# Editing a minibinder against a synthetase anticodon-binding domain

The target is a Planctomycetota protein containing a class I aminoacyl-tRNA synthetase anticodon-binding domain: MHRLSVDEKLAFMLPLLIKAKLVADPVPPEAAATVRRVIEASGDRLKVGGDILAYADFFLVDEPPLDEAAVKQRLEKPGVGDLMAKYAAAIRSVEPFEPAPLEESLKRVVEEAGAKVGDLVHAVRVAVTGKTVGPGLYDCLAILGREKSLVRLEKALPLCG

The starting binder is this 63-residue miniprotein: SLKGFHKVLGMNELEFRKFLYKLIEEADKEVKRLEKKGDKKGAKIVEKIHDFLDEELYIIFDQ

Structure prediction before any mutation:
Amino acid sequence: MHRLSVDEKLAFMLPLLIKAKLVADPVPPEAAATVRRVIEASGDRLKVGGDILAYADFFLVDEPPLDEAAVKQRLEKPGVGDLMAKYAAAIRSVEPFEPAPLEESLKRVVEEAGAKVGDLVHAVRVAVTGKTVGPGLYDCLAILGREKSLVRLEKALPLCG
Amino acid sequence: SLKGFHKVLGMNELEFRKFLYKLIEEADKEVKRLEKKGDKKGAKIVEKIHDFLDEELYIIFDQ
């Protein structure tokens, strides 16, 4: 098999998303643009024919279901609520809302709290995606945008330890 | 770093990601078990393994 272009991956993956009822048929331009961004952000980790549902479904719904095991493993840990609240507050003012500044803000929150990056980064992923797989976290946040990211982080706060 | 180690194990990246999450989950359980037993030294050792795996997960898949 040869390496597929972004356009080739998109053409293959959109029918899968339509079948899963995550994308309308005909495909709205906004949904196609979102899926393209997911493909670009995922690189070689996203294989044609396997992973697009897992990598994109939470972008395509208003409220992704939360994996109960992931909630227990990552959100319910003591101290996560404080970190999450501080990160949500920080990203309200991050400019531009892009991967590098989003990463810098997360690292600053954990450093100031004397925490470890894994304590917050994996919790944020569960909060915004509902699960433990997907594109890189900061790409997920950038693709979701500030408002949707904040809504998901804030909805997760009551679940946090 | 464990980046690329999935090839040594004969796994694809998704299988490897799931494998790492399972190890981290098991490490969490073991820390709690050891703490409940009063084995603070053992719990600390397993906690270091957990933290190493958590950071590798970040480096490989989120950084």

The target's site combines helical residues, including Gln73, Arg74, His122 and Arg125, with loop residues such as Arg45, Lys116 and the stretch from Thr132 to Gly136. The binder meets it with its second and third helices. Every structure and binding effect here is computed, not measured. Each mutant is built on the reference, meaning the best design so far, and compared with it.

## Asp62Tyr

If Asp62Tyr goes ahead, the reference is predicted to remain the better binder by far. Asp62, near the end of the third helix, forms a salt bridge with the target's Arg125, packs against Leu137 and hydrogen-bonds to its backbone. The mutant has no reliable docked structure, but a bulky, neutral ring seems a poor substitute for that carboxylate.

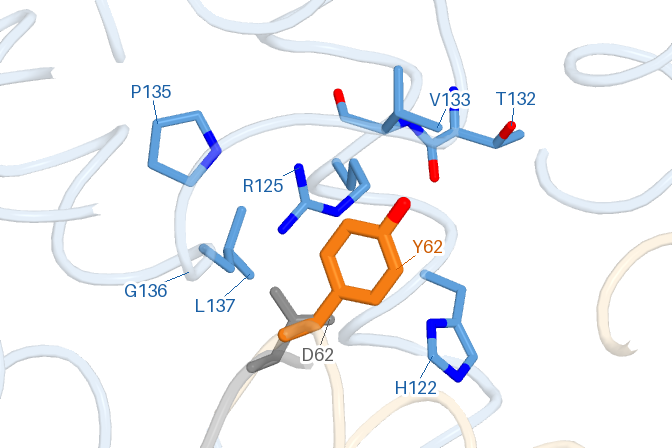
Asp62Tyr overlaid on the reference pose, with the old side chain gray, the new one orange and target residues, including Arg125 and Leu137, blue. Throughout, dashed lines are the polar contacts of just the one model drawn; the text goes by what most predictions agree on, which may be fewer bonds.

## Leu57Ser

With Leu57Ser installed, the design is expected to be an inferior binder. Leu57, on the third helix, rests against the target's His122. The mutant's placement is uncertain, though a small polar serine presumably covers less of that ring.

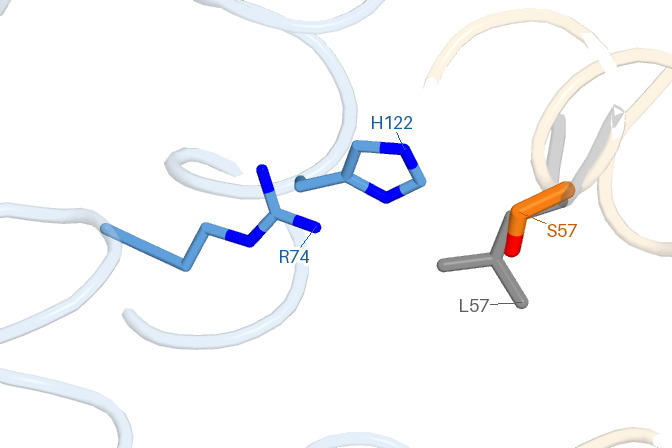
Leu57Ser with the target's Arg74 and His122.

## Glu25Gln/Tyr58Leu

The binder bearing Glu25Gln/Tyr58Leu is predicted to stick worse than the reference. Glu25 only grazes the target's Gln73. Tyr58, on the third helix, packs against the target's Lys107, Val117, Val121 and Tyr138 and hydrogen-bonds to Glu103 and Tyr138. No dependable pose emerges. Leucine lacks both ring and hydroxyl, making it the likelier culprit, though the edits aren't separated.

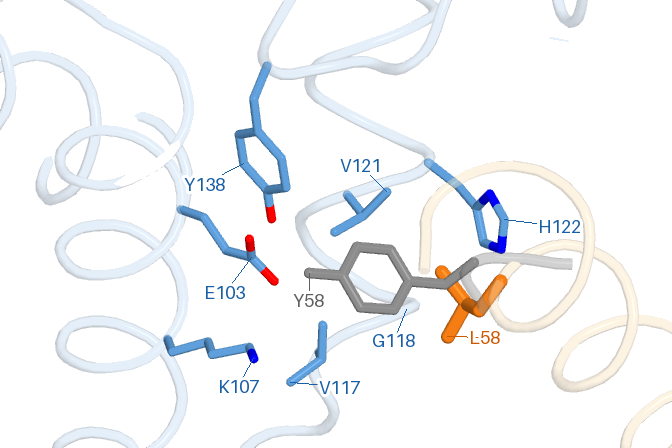
Tyr58Leu among the target's Glu103, Lys107, Val117, Val121 and Tyr138.

## Arg17Gln/Tyr58Glu

Compared with the reference, Arg17Gln/Tyr58Glu produces looser predicted binding. Arg17, on the second helix, lies on the target's Val133 and hydrogen-bonds to the Thr132 and Gly134 backbone, close to the like-charged Arg125. The mutant can't be placed with confidence. Glu58 would bring a negative charge to the target's valines and Glu103, which may outweigh whatever Gln17 does.

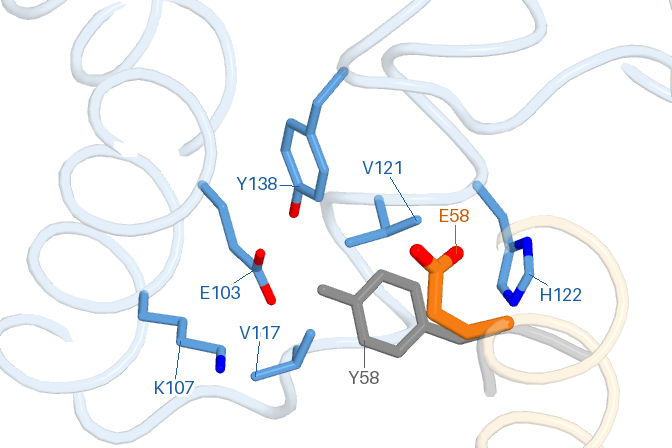
Tyr58Glu near the target's Glu103, Val117, Val121 and Tyr138.

## Tyr21Arg/Asp51Asn

It seems from the modelling that Tyr21Arg/Asp51Asn binds far less strongly than the reference. Tyr21, on the second helix, leans on the target's Gln73, Arg74 and Thr132, while the binder's Asp51 forms a salt bridge with the target's Lys116. The new contacts are unknown. One edit puts a positive charge near Arg74 and the other removes Lys116's acidic partner, so either could hurt.

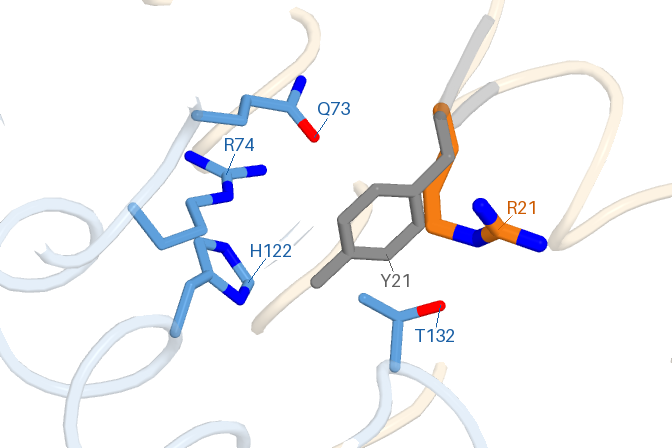
Tyr21Arg beside the target's Gln73, Arg74 and Thr132.

## Asp62Gln

Placed in the reference, Asp62Gln shifts predicted binding unfavorably. Again there is no trustworthy pose. Glutamine can hydrogen-bond but, like tyrosine, cannot form the salt bridge with the target's Arg125, which suggests that polarity alone is insufficient here.

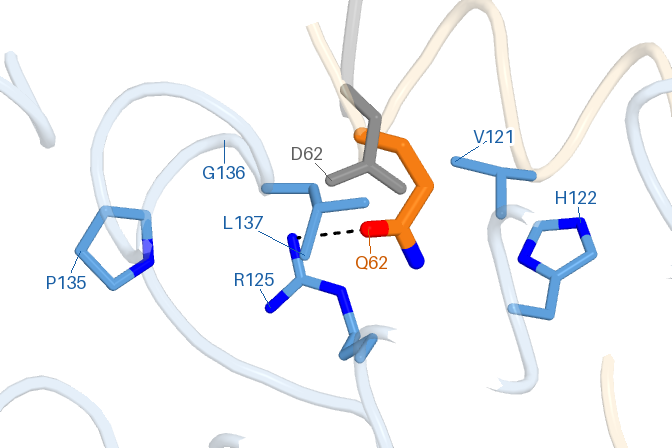
Asp62Gln near the target's Arg125 and Leu137.

## Asp54Thr

If Asp54Thr is made, the reference is expected to stay far ahead as a binder. Asp54, on the third helix, pairs with the target's Arg74 and hydrogen-bonds through its own backbone to His122. The mutant's pose is unresolved. Threonine relieves a close approach to the target's Asp119, but losing the salt bridge apparently costs much more.

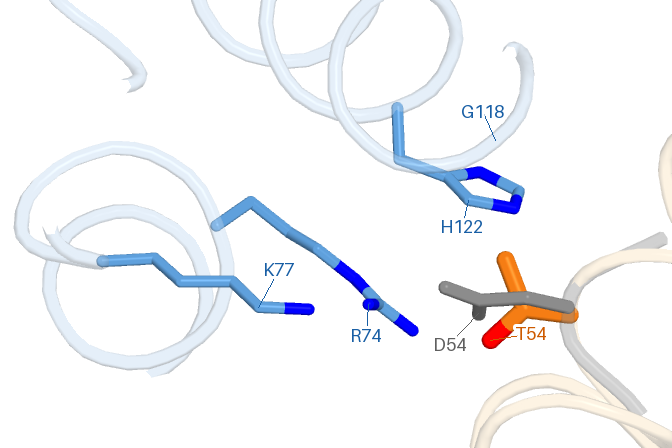
Asp54Thr with the target's Arg74, Lys77 and His122.

## Tyr21Trp/Asp54Arg

With Tyr21Trp/Asp54Arg installed, the design proves a much inferior binder in prediction. It has no convincing docked arrangement. Tryptophan adds bulk by the target's Gln73 and Thr132, and arginine would turn attraction to Arg74 into repulsion. The latter fits the Asp54Thr result, but either edit may contribute.

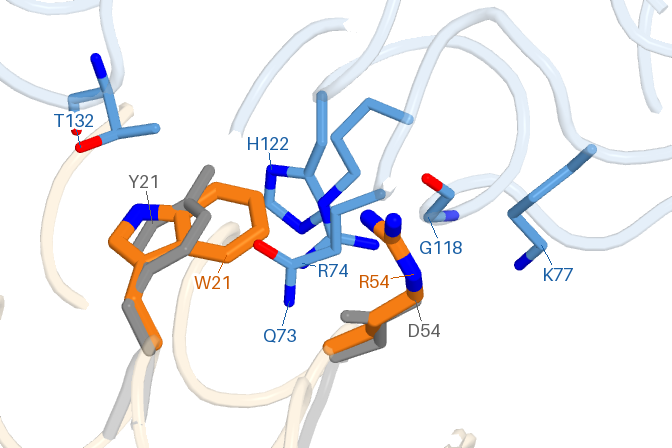
Tyr21Trp/Asp54Arg overlaid on the reference pose, near the target's Gln73, Arg74, His122 and Thr132.

## Asp28Asn/Ile60Val

The binder bearing Asp28Asn/Ile60Val is predicted to stick about as well as the reference. Residue 28 brushes the target's Gln73 in either form. Ile60 skims the target's Arg45, and Val60 gains a hydrogen bond to it through the binder's backbone. These look like conservative edits at the rim, and neither is kept.

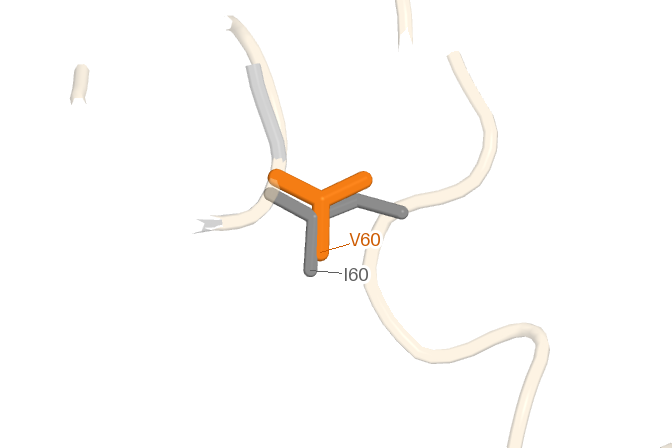
Ile60Val, with no target residue near enough to draw.

## Arg17Gln/Glu25Ala

Relative to the reference, Arg17Gln/Glu25Ala produces tighter predicted binding. Gln17 keeps the packing on the target's Val133 and the hydrogen bond to the Gly134 backbone, giving up the one to Thr132. It also removes the positive charge near Arg125, a plausible benefit, although the edits aren't tested singly.

Ala25, like the glutamate, hardly reaches the target's Gln73. Nearby, the binder's Lys18 now packs on Val133, and Tyr21 gains contact with Ala70 and a hydrogen bond to Gln73. Both edits enter the reference.

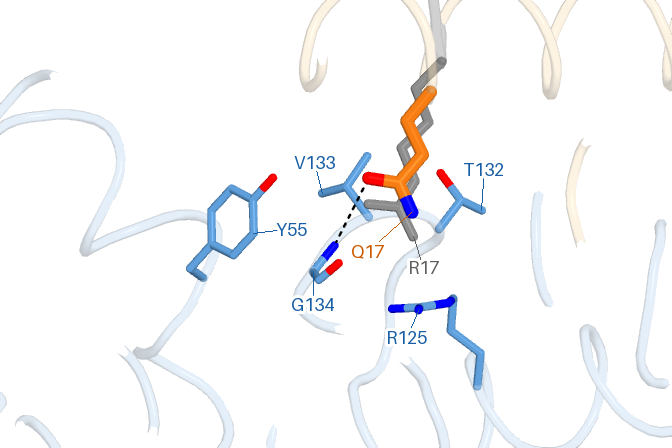
Arg17Gln with the target's Arg125, Thr132, Val133 and Gly134.

## Tyr21Ser

Tyr21Ser appears, by computation, to bind more strongly than the reference. The tyrosine packs against the target's Ala70, Gln73 and Thr132 and hydrogen-bonds to Gln73. Serine gives up that packing, but hydrogen-bonds to Thr132 and, through its backbone, to Gln73. A small polar residue may let the helix sit more comfortably here. This mutant becomes the reference.

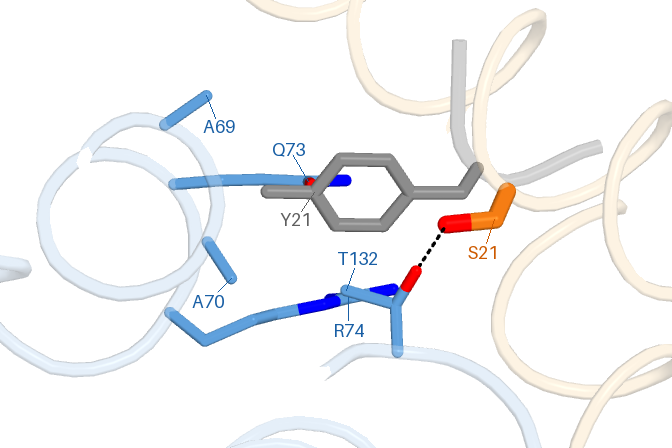
Tyr21Ser near the target's Ala70, Gln73 and Thr132.

## Glu13Gln/Ile24Leu

Introduced into the reference, Glu13Gln/Ile24Leu shifts predicted binding sharply for the worse. Residue 13, early in the second helix, still packs on the target's Arg45, and residue 24 still just grazes Gln73 and Arg74. Ser21 loses its hydrogen bond to the target's Thr132, while Phe61 gains packing on Arg125 and Val133, and Asp62 on Gly136. These changes don't explain so large a drop.

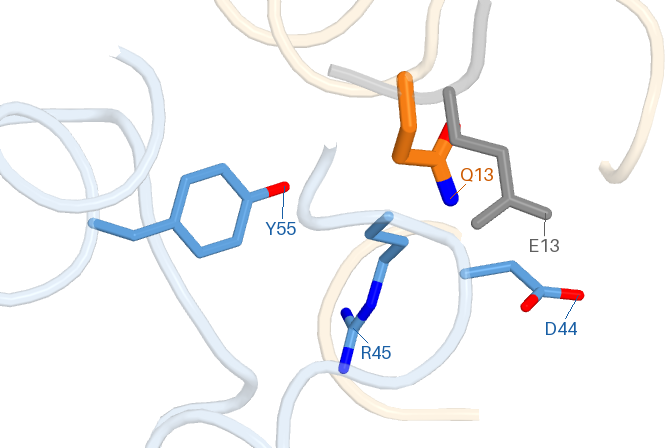
Glu13Gln with the target's Asp44, Arg45 and Tyr55.

## Gln17Arg/Glu55Asp

If Gln17Arg/Glu55Asp goes ahead, the reference is predicted to be much the better binder. Arg17 regains its hydrogen bond to the target's Thr132 backbone but again sits near Arg125. Asp55, on the third helix, stays marginal beside Val117 and Gly118.

The binder's Glu47 gains a salt bridge to Lys116, but Leu14, Lys18 and Ser21 lose contacts with the target's Tyr55, Val133 and Gln73, respectively. Repulsion may be unsettling the second helix, though Asp55 could share the blame.

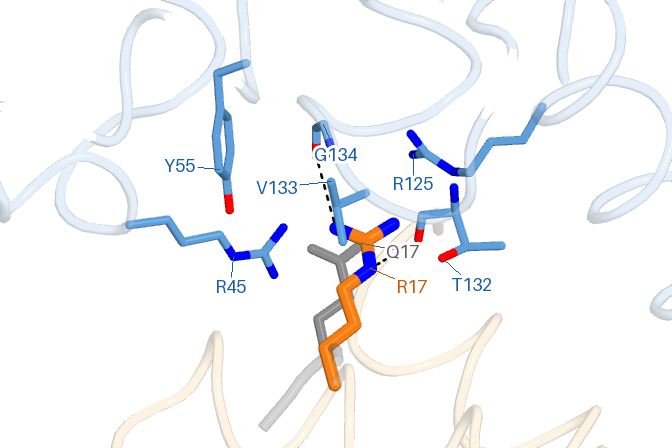
Gln17Arg beside the target's Arg125, Thr132, Val133 and Gly134.

## Gln17Thr

With Gln17Thr installed, the model gives a far inferior binder. Threonine scarcely reaches the target's Val133 and loses the hydrogen bond to Gly134. Phe61 gains packing on the target's Arg125 and Val133, and Gln63 a hydrogen bond to Glu103, while Ala25 and Tyr58 lose packing on Gln73 and Lys107. This single edit suggests that neutrality isn't enough: position 17 also needs reach.

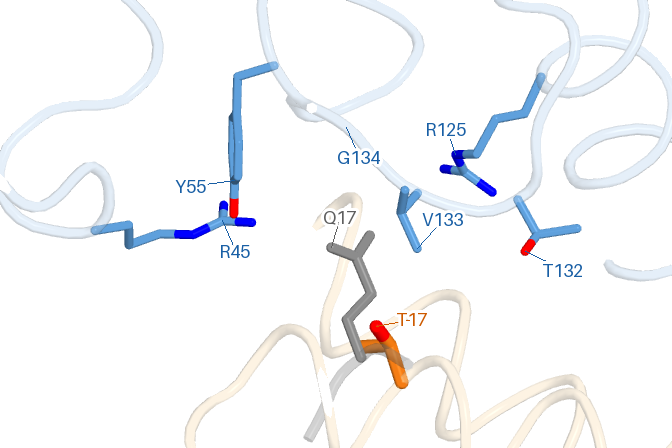
Gln17Thr facing the target's Val133 and Gly134.

## Gln17Val/Glu55Trp

The binder bearing Gln17Val/Glu55Trp is expected to stick far worse than the reference. Valine falls short of the target's loop as threonine does, and Lys18 and Ser21 lose their contacts with Val133 and Thr132. Trp55 does pack on the target's Val117, and Glu47, Ile60 and Phe61 gain contacts with Lys116, Arg45 and Arg125, respectively. The short residue 17 could account for the loss, leaving tryptophan's effect unclear.

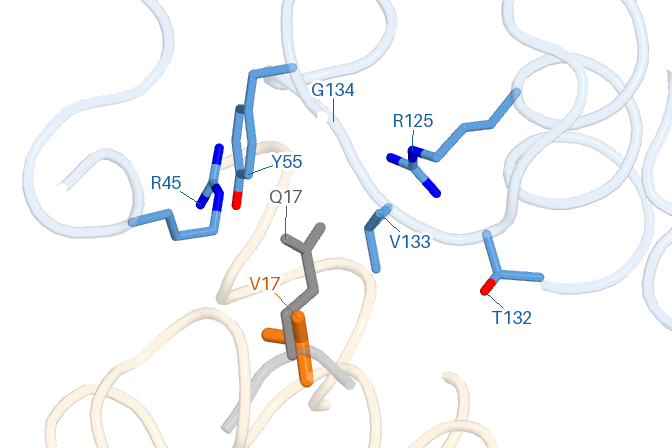
Gln17Val facing the target's Val133 and Gly134.

## Glu13Tyr

Compared with the reference, Glu13Tyr produces tighter computed binding. Both side chains pack on the target's Arg45, but an aromatic ring offers arginine a broader surface, which may be the advantage. The binder's Asn12 also gains a hydrogen bond to the target's Asp51, and Leu14 packs on the target's Asp51 and Ala54. Ser21 loses its hydrogen bond to Thr132, so that bond seems dispensable. Tyr13 is carried forward.

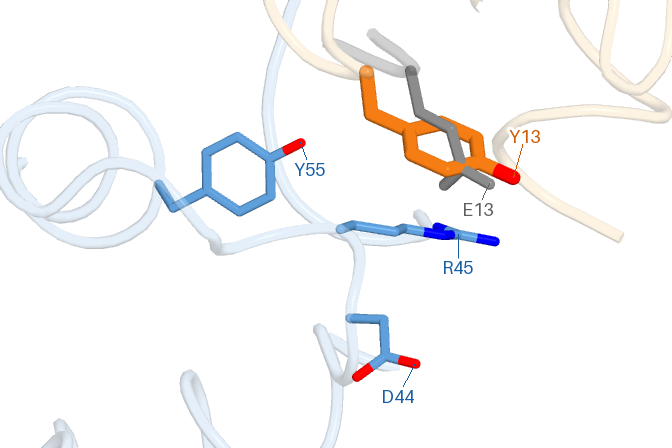
Glu13Tyr with the target's Asp44, Arg45 and Tyr55.

## Asp54Gly/Glu55Leu

It seems that the Asp54Gly/Glu55Leu mutant binds far less strongly than the reference in the model. Glycine keeps the backbone hydrogen bond to the target's His122 but loses a second bond to it and the Arg74 salt bridge. It also tends to destabilize helices. Leu55, like glutamate, only skims the target's Val117. Given Asp54Thr, the missing aspartate is the likelier cause.

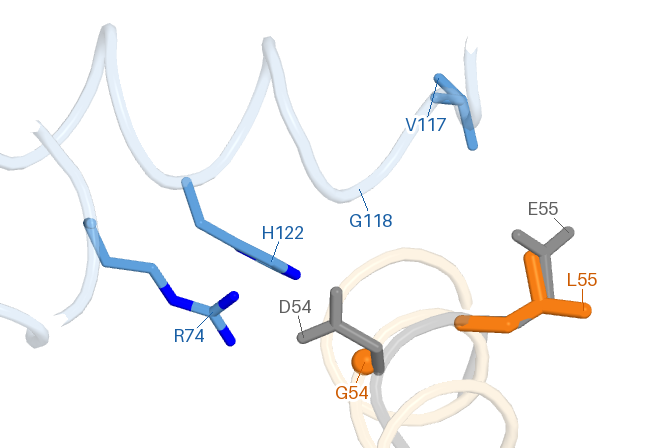
Asp54Gly/Glu55Leu near the target's Arg74, Val117 and His122.

## Ile24Ala/Glu55Met

Placed in the reference, Ile24Ala/Glu55Met shifts predicted binding favorably. Ala24, like isoleucine, has little contact with the target's Gln73 and Arg74. Met55 packs on Val117, which glutamate only brushes, and a flexible nonpolar chain plausibly suits that surface.

The binder's Glu47 gains a salt bridge to Lys116, Gln63 hydrogen-bonds to Glu103, and Asp54 trades one hydrogen bond to His122 for packing. Neither edit can be credited alone, and both are kept.

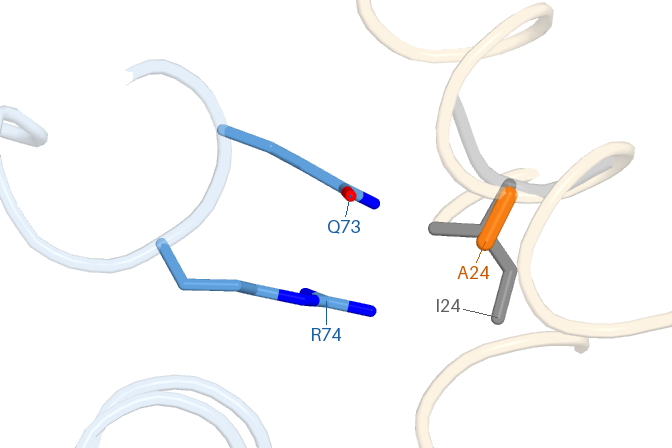
Ile24Ala beside the target's Gln73 and Arg74.

## Glu13Tyr/Arg17Gln/Tyr21Ser/Ile24Ala/Glu25Ala/Glu55Met

That mutant is the best overall, with a confidently modelled interface and far better predicted binding than the start. Its sequence is: SLKGFHKVLGMNYLEFQKFLSKLAAEADKEVKRLEKKGDKKGAKIVEKIHDFLDMELYIIFDQ

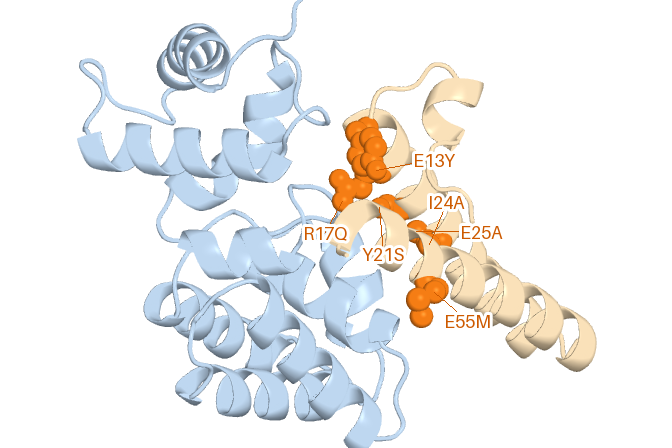
The final complex, with the target pale blue, the binder pale orange and side chains that differ from the start as orange spheres.

## What this target wants from a binder

On the third helix, the predictions favor aspartates at 54 and 62, paired with the target's Arg74 and Arg125, and leucine at 57 against His122. Tyr58, packed on the target's valines and hydrogen-bonded to Glu103 and Tyr138, also looks important, as does the binder's Asp51 at Lys116, though both are only changed in double mutants.

On the second helix, they favor an aromatic ring at 13 against the target's Arg45, a long, neutral hydrogen-bond donor at 17 that reaches Val133 and Gly134, and a small polar residue at 21 by Thr132. Alanines at 24 and 25 and methionine at 55 belong to favorable pairs, so their individual worth is less certain.

The predictions argue against removing the acids that face the target's arginines, adding positive charge near those arginines, or putting short branched residues at 17. Extra contacts alone are a poor guide, since several mutants gain them and are still predicted to bind far worse.